Biochemist: The target is Protein LURP-one-related 7 from Arabidopsis thaliana: MADSETPYHPDPEDLRRIPVDLFASKKLPGLSSGDLGFADSSEHLVFILRKSSSSLKSLLDSSGVPLFSISRLHNGVWELHKGDVEKRKDLVLTVKRTSKRFSKTESEVSFAGESSENLVIKGVPFQKSCTIYSQDSIVAQTSLMYKLRQIYVGRSKFRLTIFPGSIDHSLVVAMVAIFLQG

The starting nanobody, numbered sequentially, is: ELQLVESGGGLVQAGGSLTVSCAASGFTFDEYAMGWSRQAPGKERELVAGITSGDSTWYADTVKGRFTISRDNAKNTLYLQMNSLKPEDTAMYYCAKESWDFYFGEWDYWGQGTQVTVSG

Predicted starting complex, target first:
């Protein structure tokens, strides 16, 4: 039987966890007009994205407490800071587009400070298509649940599936929000 | 008052080029994704090109490589450059504005459209 020197394997409880789905919608109980909510499968708010401008947004918890501010620099790089848009604290990560070919976009996520590795995001921002990779593993992925028409019938919804792992769900949501803006 | 005014349509021979434009007013233009949709007689409206507020673009397969969407935020104007036009591109072209619901990709149409006719 292999002993203490085997390659790392996850905590057995981590191996039993299932992916978490968040559903993006603007019509949820407790959600203010103009906000985009991310809810669990029971429609309980988990995160709120609030827009201040095309280049400045806040990610809030379900109670409306600011978690991060999201800002776009003039050079097209996006920054995520702790705290509210008016009281930004430490830089957490940056997102920079590394490839664009017609509809397909790739971006690289760089964590502030001493971080182990960058993440790669691939997809089609315009179509809400987004997959986040840590090396060869999928961290999270969006999918469109439903689209009928853009003006009169049914709103497009998207699901964000976050796979078991060590990355905080609020960071995943922030990265998705950044990538889908462009 | 929110307005989208399409212009620049016309008659063009197959293989030719044409640029249509959309003048926007009544909202903060650079905060929204914008797009171009088209509707041919007897067909449903289809989105053919889009551009995010961050200038990421998207194209339907039927126009990819031939059409280029762009925006001038200083002039509140959206453009669609159409090259290598085919008779199948004949349609009324509409400017589409993203609804405020940022992540749902919903589109509003406020203009009358501009007719593009491609003759063989």
């Amino acid at each position: 039987m292999a002993d203490s020197e085997t390659p790392y394997h996850p905590d057995p409880e981590d191996l039993r966890r299932i992916p978490v789905d968040l559903f993006a919608s603007k019509k949820l109980p407790g959600l203010s007009s103009g906000d985009l909510g991310f809810a669990d499968s029971s429609e309980h708010l988990v995160f709120i994205l609030r827009k201040s401008s095309s280049s400045l947004k806040s990610l809030l918890d379900s109670s409306g407490v600011p978690l991060f501010s999201i800002s776009r620099l003039h050079n097209g790089v996006w920054e995520l800071h702790k705290g509210d848009v008016e009281k930004r604290k430490d830089l957490v990560l940056t997102v920079k587009r590394t490839s664009k070919r017609f509809s397909k976009t790739e971006s690289e996520v760089s964590f502030a400070g001493e971080s182990s590795e960058n993440l790669v995001i691939k997809g089609v921002p315009f179509q809400k298509s987004c997959t986040i990779y840590s090396q060869d593993s999928i961290v999270a992925q969006t999918s469109l649940m439903y689209k009928l028409r853009q003006i009169y019938v049914g709103r497009s919804k998207f699901r964000l599936t976050i796979f078991p792992g060590s990355i905080d769900h609020s960071l995943v949501v922030a990265m998705v929000a950044i990538f889908l803006q462009g | 008052e929110l307005q989208l005014v399409e212009s620049g349509g016309g008659l063009v021979q197959a293989g030719g080029s044409l640029t249509v434009s959309c003048a926007a007013s009544g909202f903060t233009f650079d905060e929204y994704a914008m797009g171009w949709s088209r509707q041919a007689p007897g067909k449903e409206r289809e989105l053919v090109a889009g551009i995010t507020s961050g200038d990421s673009t998207w194209y339907a397969d039927t126009v990819k490589g031939r059409f280029t969407i762009s925006r001038d935020n200083a002039k509140n104007t959206l453009y669609l450059q159409m090259n290598s036009l085919k008779p199948e591109d004949t349609a009324m072209y509409y400017c589409a504005k993203e609804s405020w619901d940022f992540y749902f990709g919903e589109w509003d149409y406020w203009g009358q459209g501009t007719q593009v006719t491609v003759s063989g």

Structural biologist: All structures and binding effects discussed here are predicted rather than measured.

Biochemist: The first step mutates the binder from S to D at position 56 and K to A at position 97. What happens?

Structural biologist: Predicted affinity increases greatly, making this our template, the design we build on. The start has no reliable pose; now D56 in CDR2 forms a salt bridge with target R97 and rests against target K100. Binder A97 makes no lasting contact, but either mutation could be responsible.

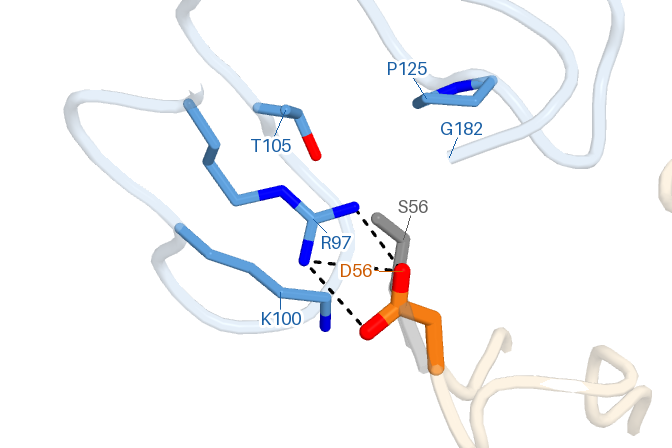
S to D at position 56 near target R97 and K100, with the old side chain gray, the new orange and target residues blue. Dashes in these pictures mark polar contacts in a single prediction; the description keeps to bonds found in a majority of the models.

Biochemist: What about W to L at position 58 with D to H at position 101?

Structural biologist: A large predicted loss, so the template stays. In CDR2, L58 still meets target F126 and Q127, though with a smaller side chain. In CDR3, H101 keeps its contact with target Q181 and adds hydrogen bonds to it and target K57. These contacts don't readily explain the loss.

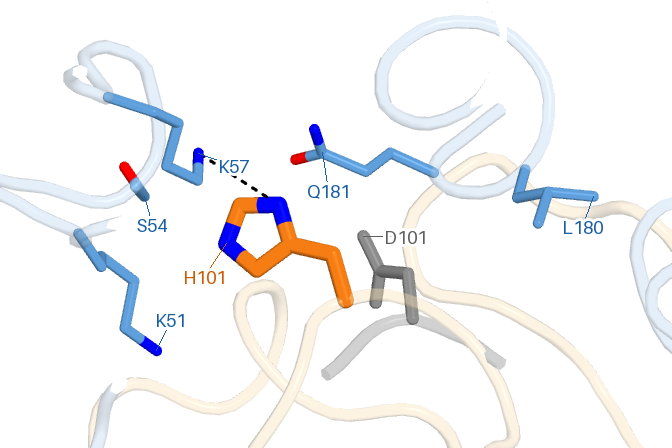
D to H at position 101, near target S54, K57 and Q181.

Biochemist: And W to Q at position 58 alone?

Structural biologist: It is predicted to weaken binding greatly and is dropped. Glutamine touches target F126 but loses Q127, the pose shifts, and the salt bridge to target R97 disappears. Tryptophan's broad ring probably helps hold the binder in place.

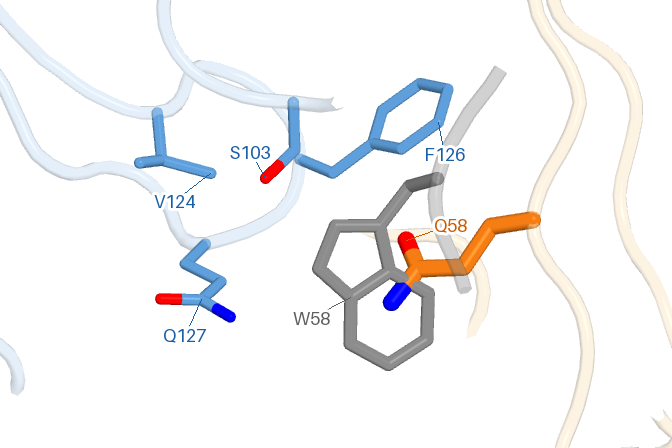
W to Q at position 58, near target F126 and Q127.

Biochemist: How about D to N at position 56 and T to S at position 62?

Structural biologist: That gives a predicted gain, and both are kept. Neutral N56 trades the salt bridge for hydrogen bonds to target T105 and the backbone of target S103 and F126, and lies against P125. Framework position 62 has no stable contact either way, so N56 seems the likelier cause, though it isn't isolated.

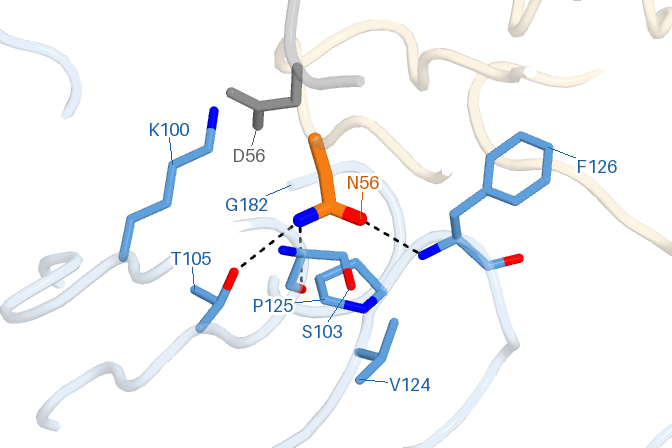
D to N at position 56, near target S103, T105, P125 and F126.

Biochemist: What follows from E to Q at position 31, E to S at position 106 and W to F at position 107?

Structural biologist: Predicted affinity is about unchanged, and the template stands. Residue 31 in CDR1 bonds to target K51 through its own backbone, which either side chain allows. In CDR3, residue 106 still only grazes the target, while F107 brushes target F126 where tryptophan sat snugly.

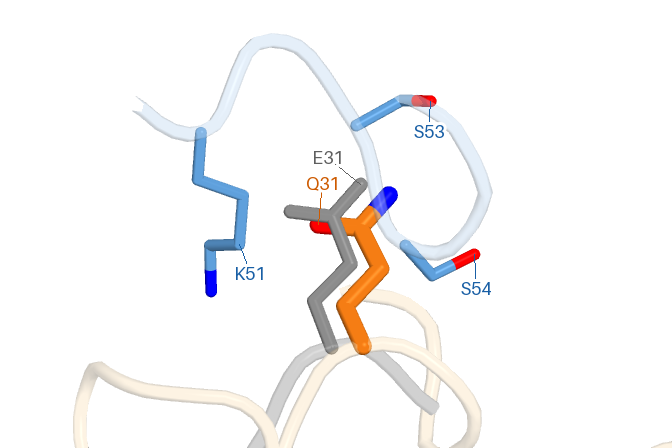
E to Q at position 31, near target K51, S53 and S54.

Biochemist: And E to N at position 31 with F to L at position 104?

Structural biologist: The calculation is essentially indifferent, so neither is kept. N31 retains the bond to target K51 and adds one to the backbone of target S54. In CDR3, L104 loses target A24, S25 and S156 but still meets K26, L36 and F158, suggesting that another hydrophobic side chain can serve here.

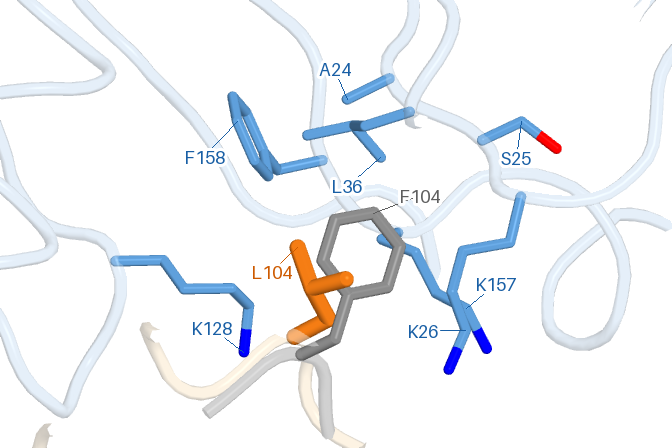
F to L at position 104, near target K26, L36 and F158.

Biochemist: What of F to R at position 27, A to S at position 33 and N to S at position 56?

Structural biologist: There is little predicted change, and the template remains. Neither CDR1 position, 27 or 33, engages the target before or after. S56 stays against target P125 without asparagine's hydrogen bonds, so those may be dispensable.

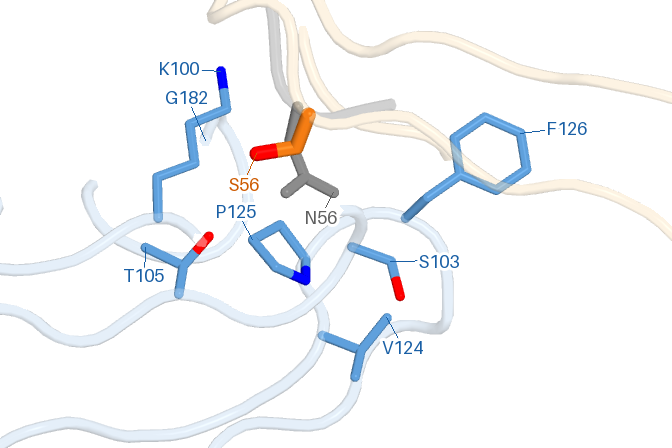
N to S at position 56, near target S103, T105 and P125.

Biochemist: Suppose F to R at position 27 and N to S at position 56 come with D to G at position 55?

Structural biologist: A slight predicted gain makes this the template. In CDR2, G55 preserves the backbone hydrogen bond to target K100. R27 still has no steady partner, S56 meets target P125, and binder T52 and W100 gain contacts with target P125 and D35, respectively. Glycine might let the loop settle differently, but its contribution is uncertain.

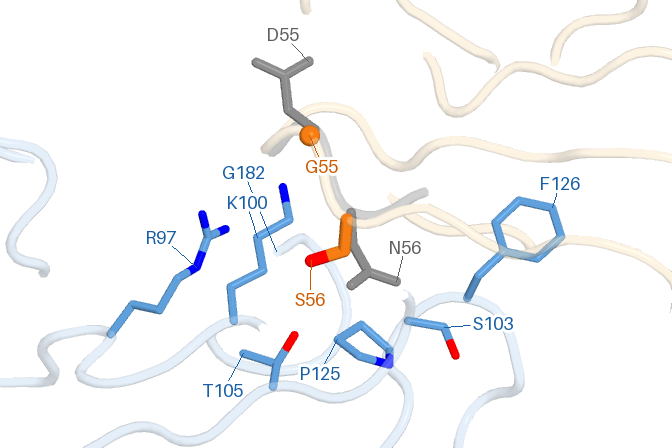
N to S at position 56 and D to G at position 55, near target K100 and P125.

Biochemist: How do G to H at position 54 and F to D at position 104 fare?

Structural biologist: The calculation strongly disfavors them, and both are discarded. In CDR2, G54's backbone bond to the backbone of target Q181 gives way to histidine contacts with target S54, S55 and R72. The pose shifts, and D104 leaves target L36 and F158 for F126 and a salt bridge with K128. A charge probably suits that hydrophobic patch poorly, though either mutation could do the damage.

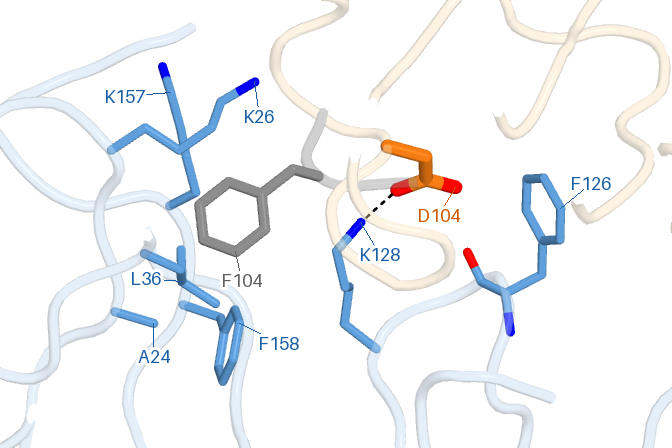
F to D at position 104, with target L36, F126, K128 and F158.

Biochemist: And G to H at position 54 with S to L at position 56?

Structural biologist: Predicted affinity probably decreases, so we keep the template. H54 again exchanges target Q181 for the region around target S54 and R72. The bulkier L56 reaches target K100 and G182 as well as P125, while binder G55 loses its bond to K100. Larger side chains may disturb this loop's backbone bonding.

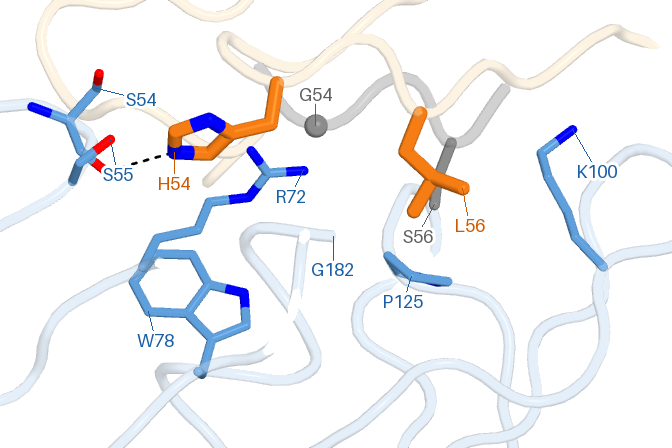
S to L at position 56 and G to H at position 54, with target S54, R72, K100 and P125.

Biochemist: What about G to D at position 55 and W to F at position 107?

Structural biologist: The pair is predicted to strengthen binding and enters the template. D55 keeps the backbone bond to target K100, F107 touches target F126 more lightly than tryptophan does, and binder S53 gains a hydrogen bond to target Q181. That bond may help, but the mutated residues' own contacts offer no clear explanation.

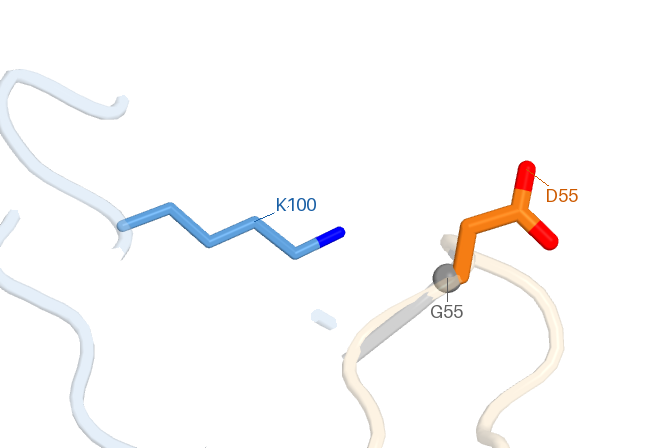
G to D at position 55, beside target K100.

Biochemist: What comes of R to S at position 27, T to I at position 28 and F to W at position 107?

Structural biologist: A predicted loss, and none carries forward. Positions 27 and 28 still lack steady contacts. W107 restores fuller packing against target F126, but binder S99 and D101 lose hydrogen bonds to target K26 and Q181. The larger ring may unsettle CDR3, although this step doesn't isolate it.

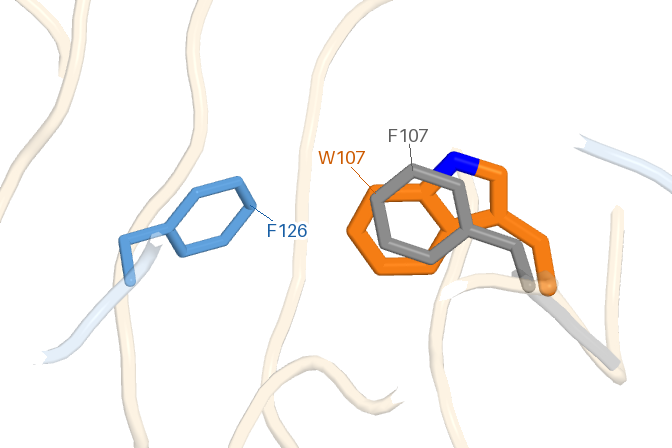
F to W at position 107, beside target F126.

Biochemist: And S to W at position 99?

Structural biologist: Predicted affinity decreases sharply, so serine stays. Tryptophan keeps the backbone bond to target K51 and leans on that residue, but forfeits the hydrogen bond to target K26. The pose shifts, and binder L47 and T52 lose target F126. This CDR3 site seems to need something small and polar.

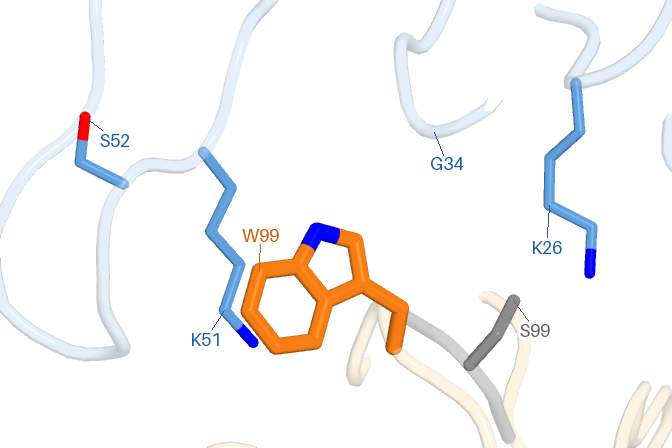
S to W at position 99, near target K26 and K51.

Biochemist: What does D to Y at position 101 do?

Structural biologist: It brings a large predicted loss and is set aside. In this template, aspartate forms a salt bridge with target K57 and a hydrogen bond with Q181. Tyrosine abandons both for target F126 and K128, suggesting that a compact acid fits better.

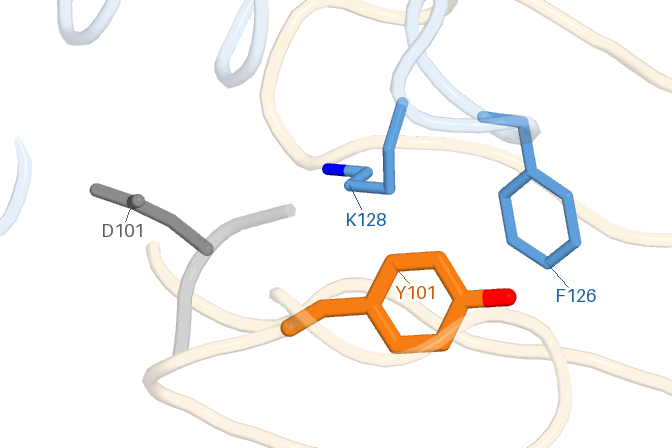
D to Y at position 101 near target F126 and K128, with the old binder laid onto the new pose.

Biochemist: Which design is best overall?

Structural biologist: The calculation favors the template from step eleven: ELQLVESGGGLVQAGGSLTVSCAASGRTFDEYAMGWSRQAPGKERELVAGITSGDSTWYADSVKGRFTISRDNAKNTLYLQMNSLKPEDTAMYYCAAESWDFYFGEFDYWGQGTQVTVSG

It has a confident modelled interface and a large predicted gain over the start. The net mutations are F to R at position 27, K to A at position 97 and W to F at position 107. Positions 55 and 56 are back to their starting residues. None of the net mutations makes substantial target contact, so their effect may be indirect.

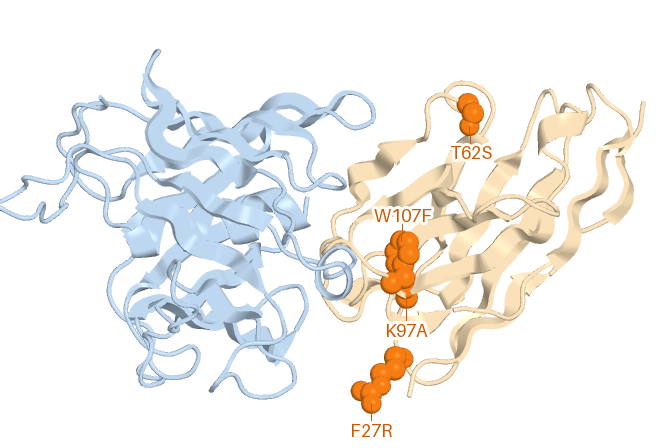
The final complex, with the target pale blue, the binder pale orange and side chains that differ from the start as orange spheres.

Biochemist: So what does this target want from a binder?

Structural biologist: The predictions favor a CDR3 with hydrophobic W100, F102 and F104 around target L36, with leucine apparently tolerated at 104. Polar partners meet the nearby lysines: binder E98, D108 and the small S99 for target K26, and acidic D101 for target K57. In CDR2, they favor the broad W58 ring against target F126 and Q127, and compact residues from 52 to 56, with backbone bonds to target Q181 and K100.

They disfavor bulk at binder position 99 and replacing W58 or D101. Charge at 104 and histidine at 54 also look risky, though that evidence comes only from combined mutations.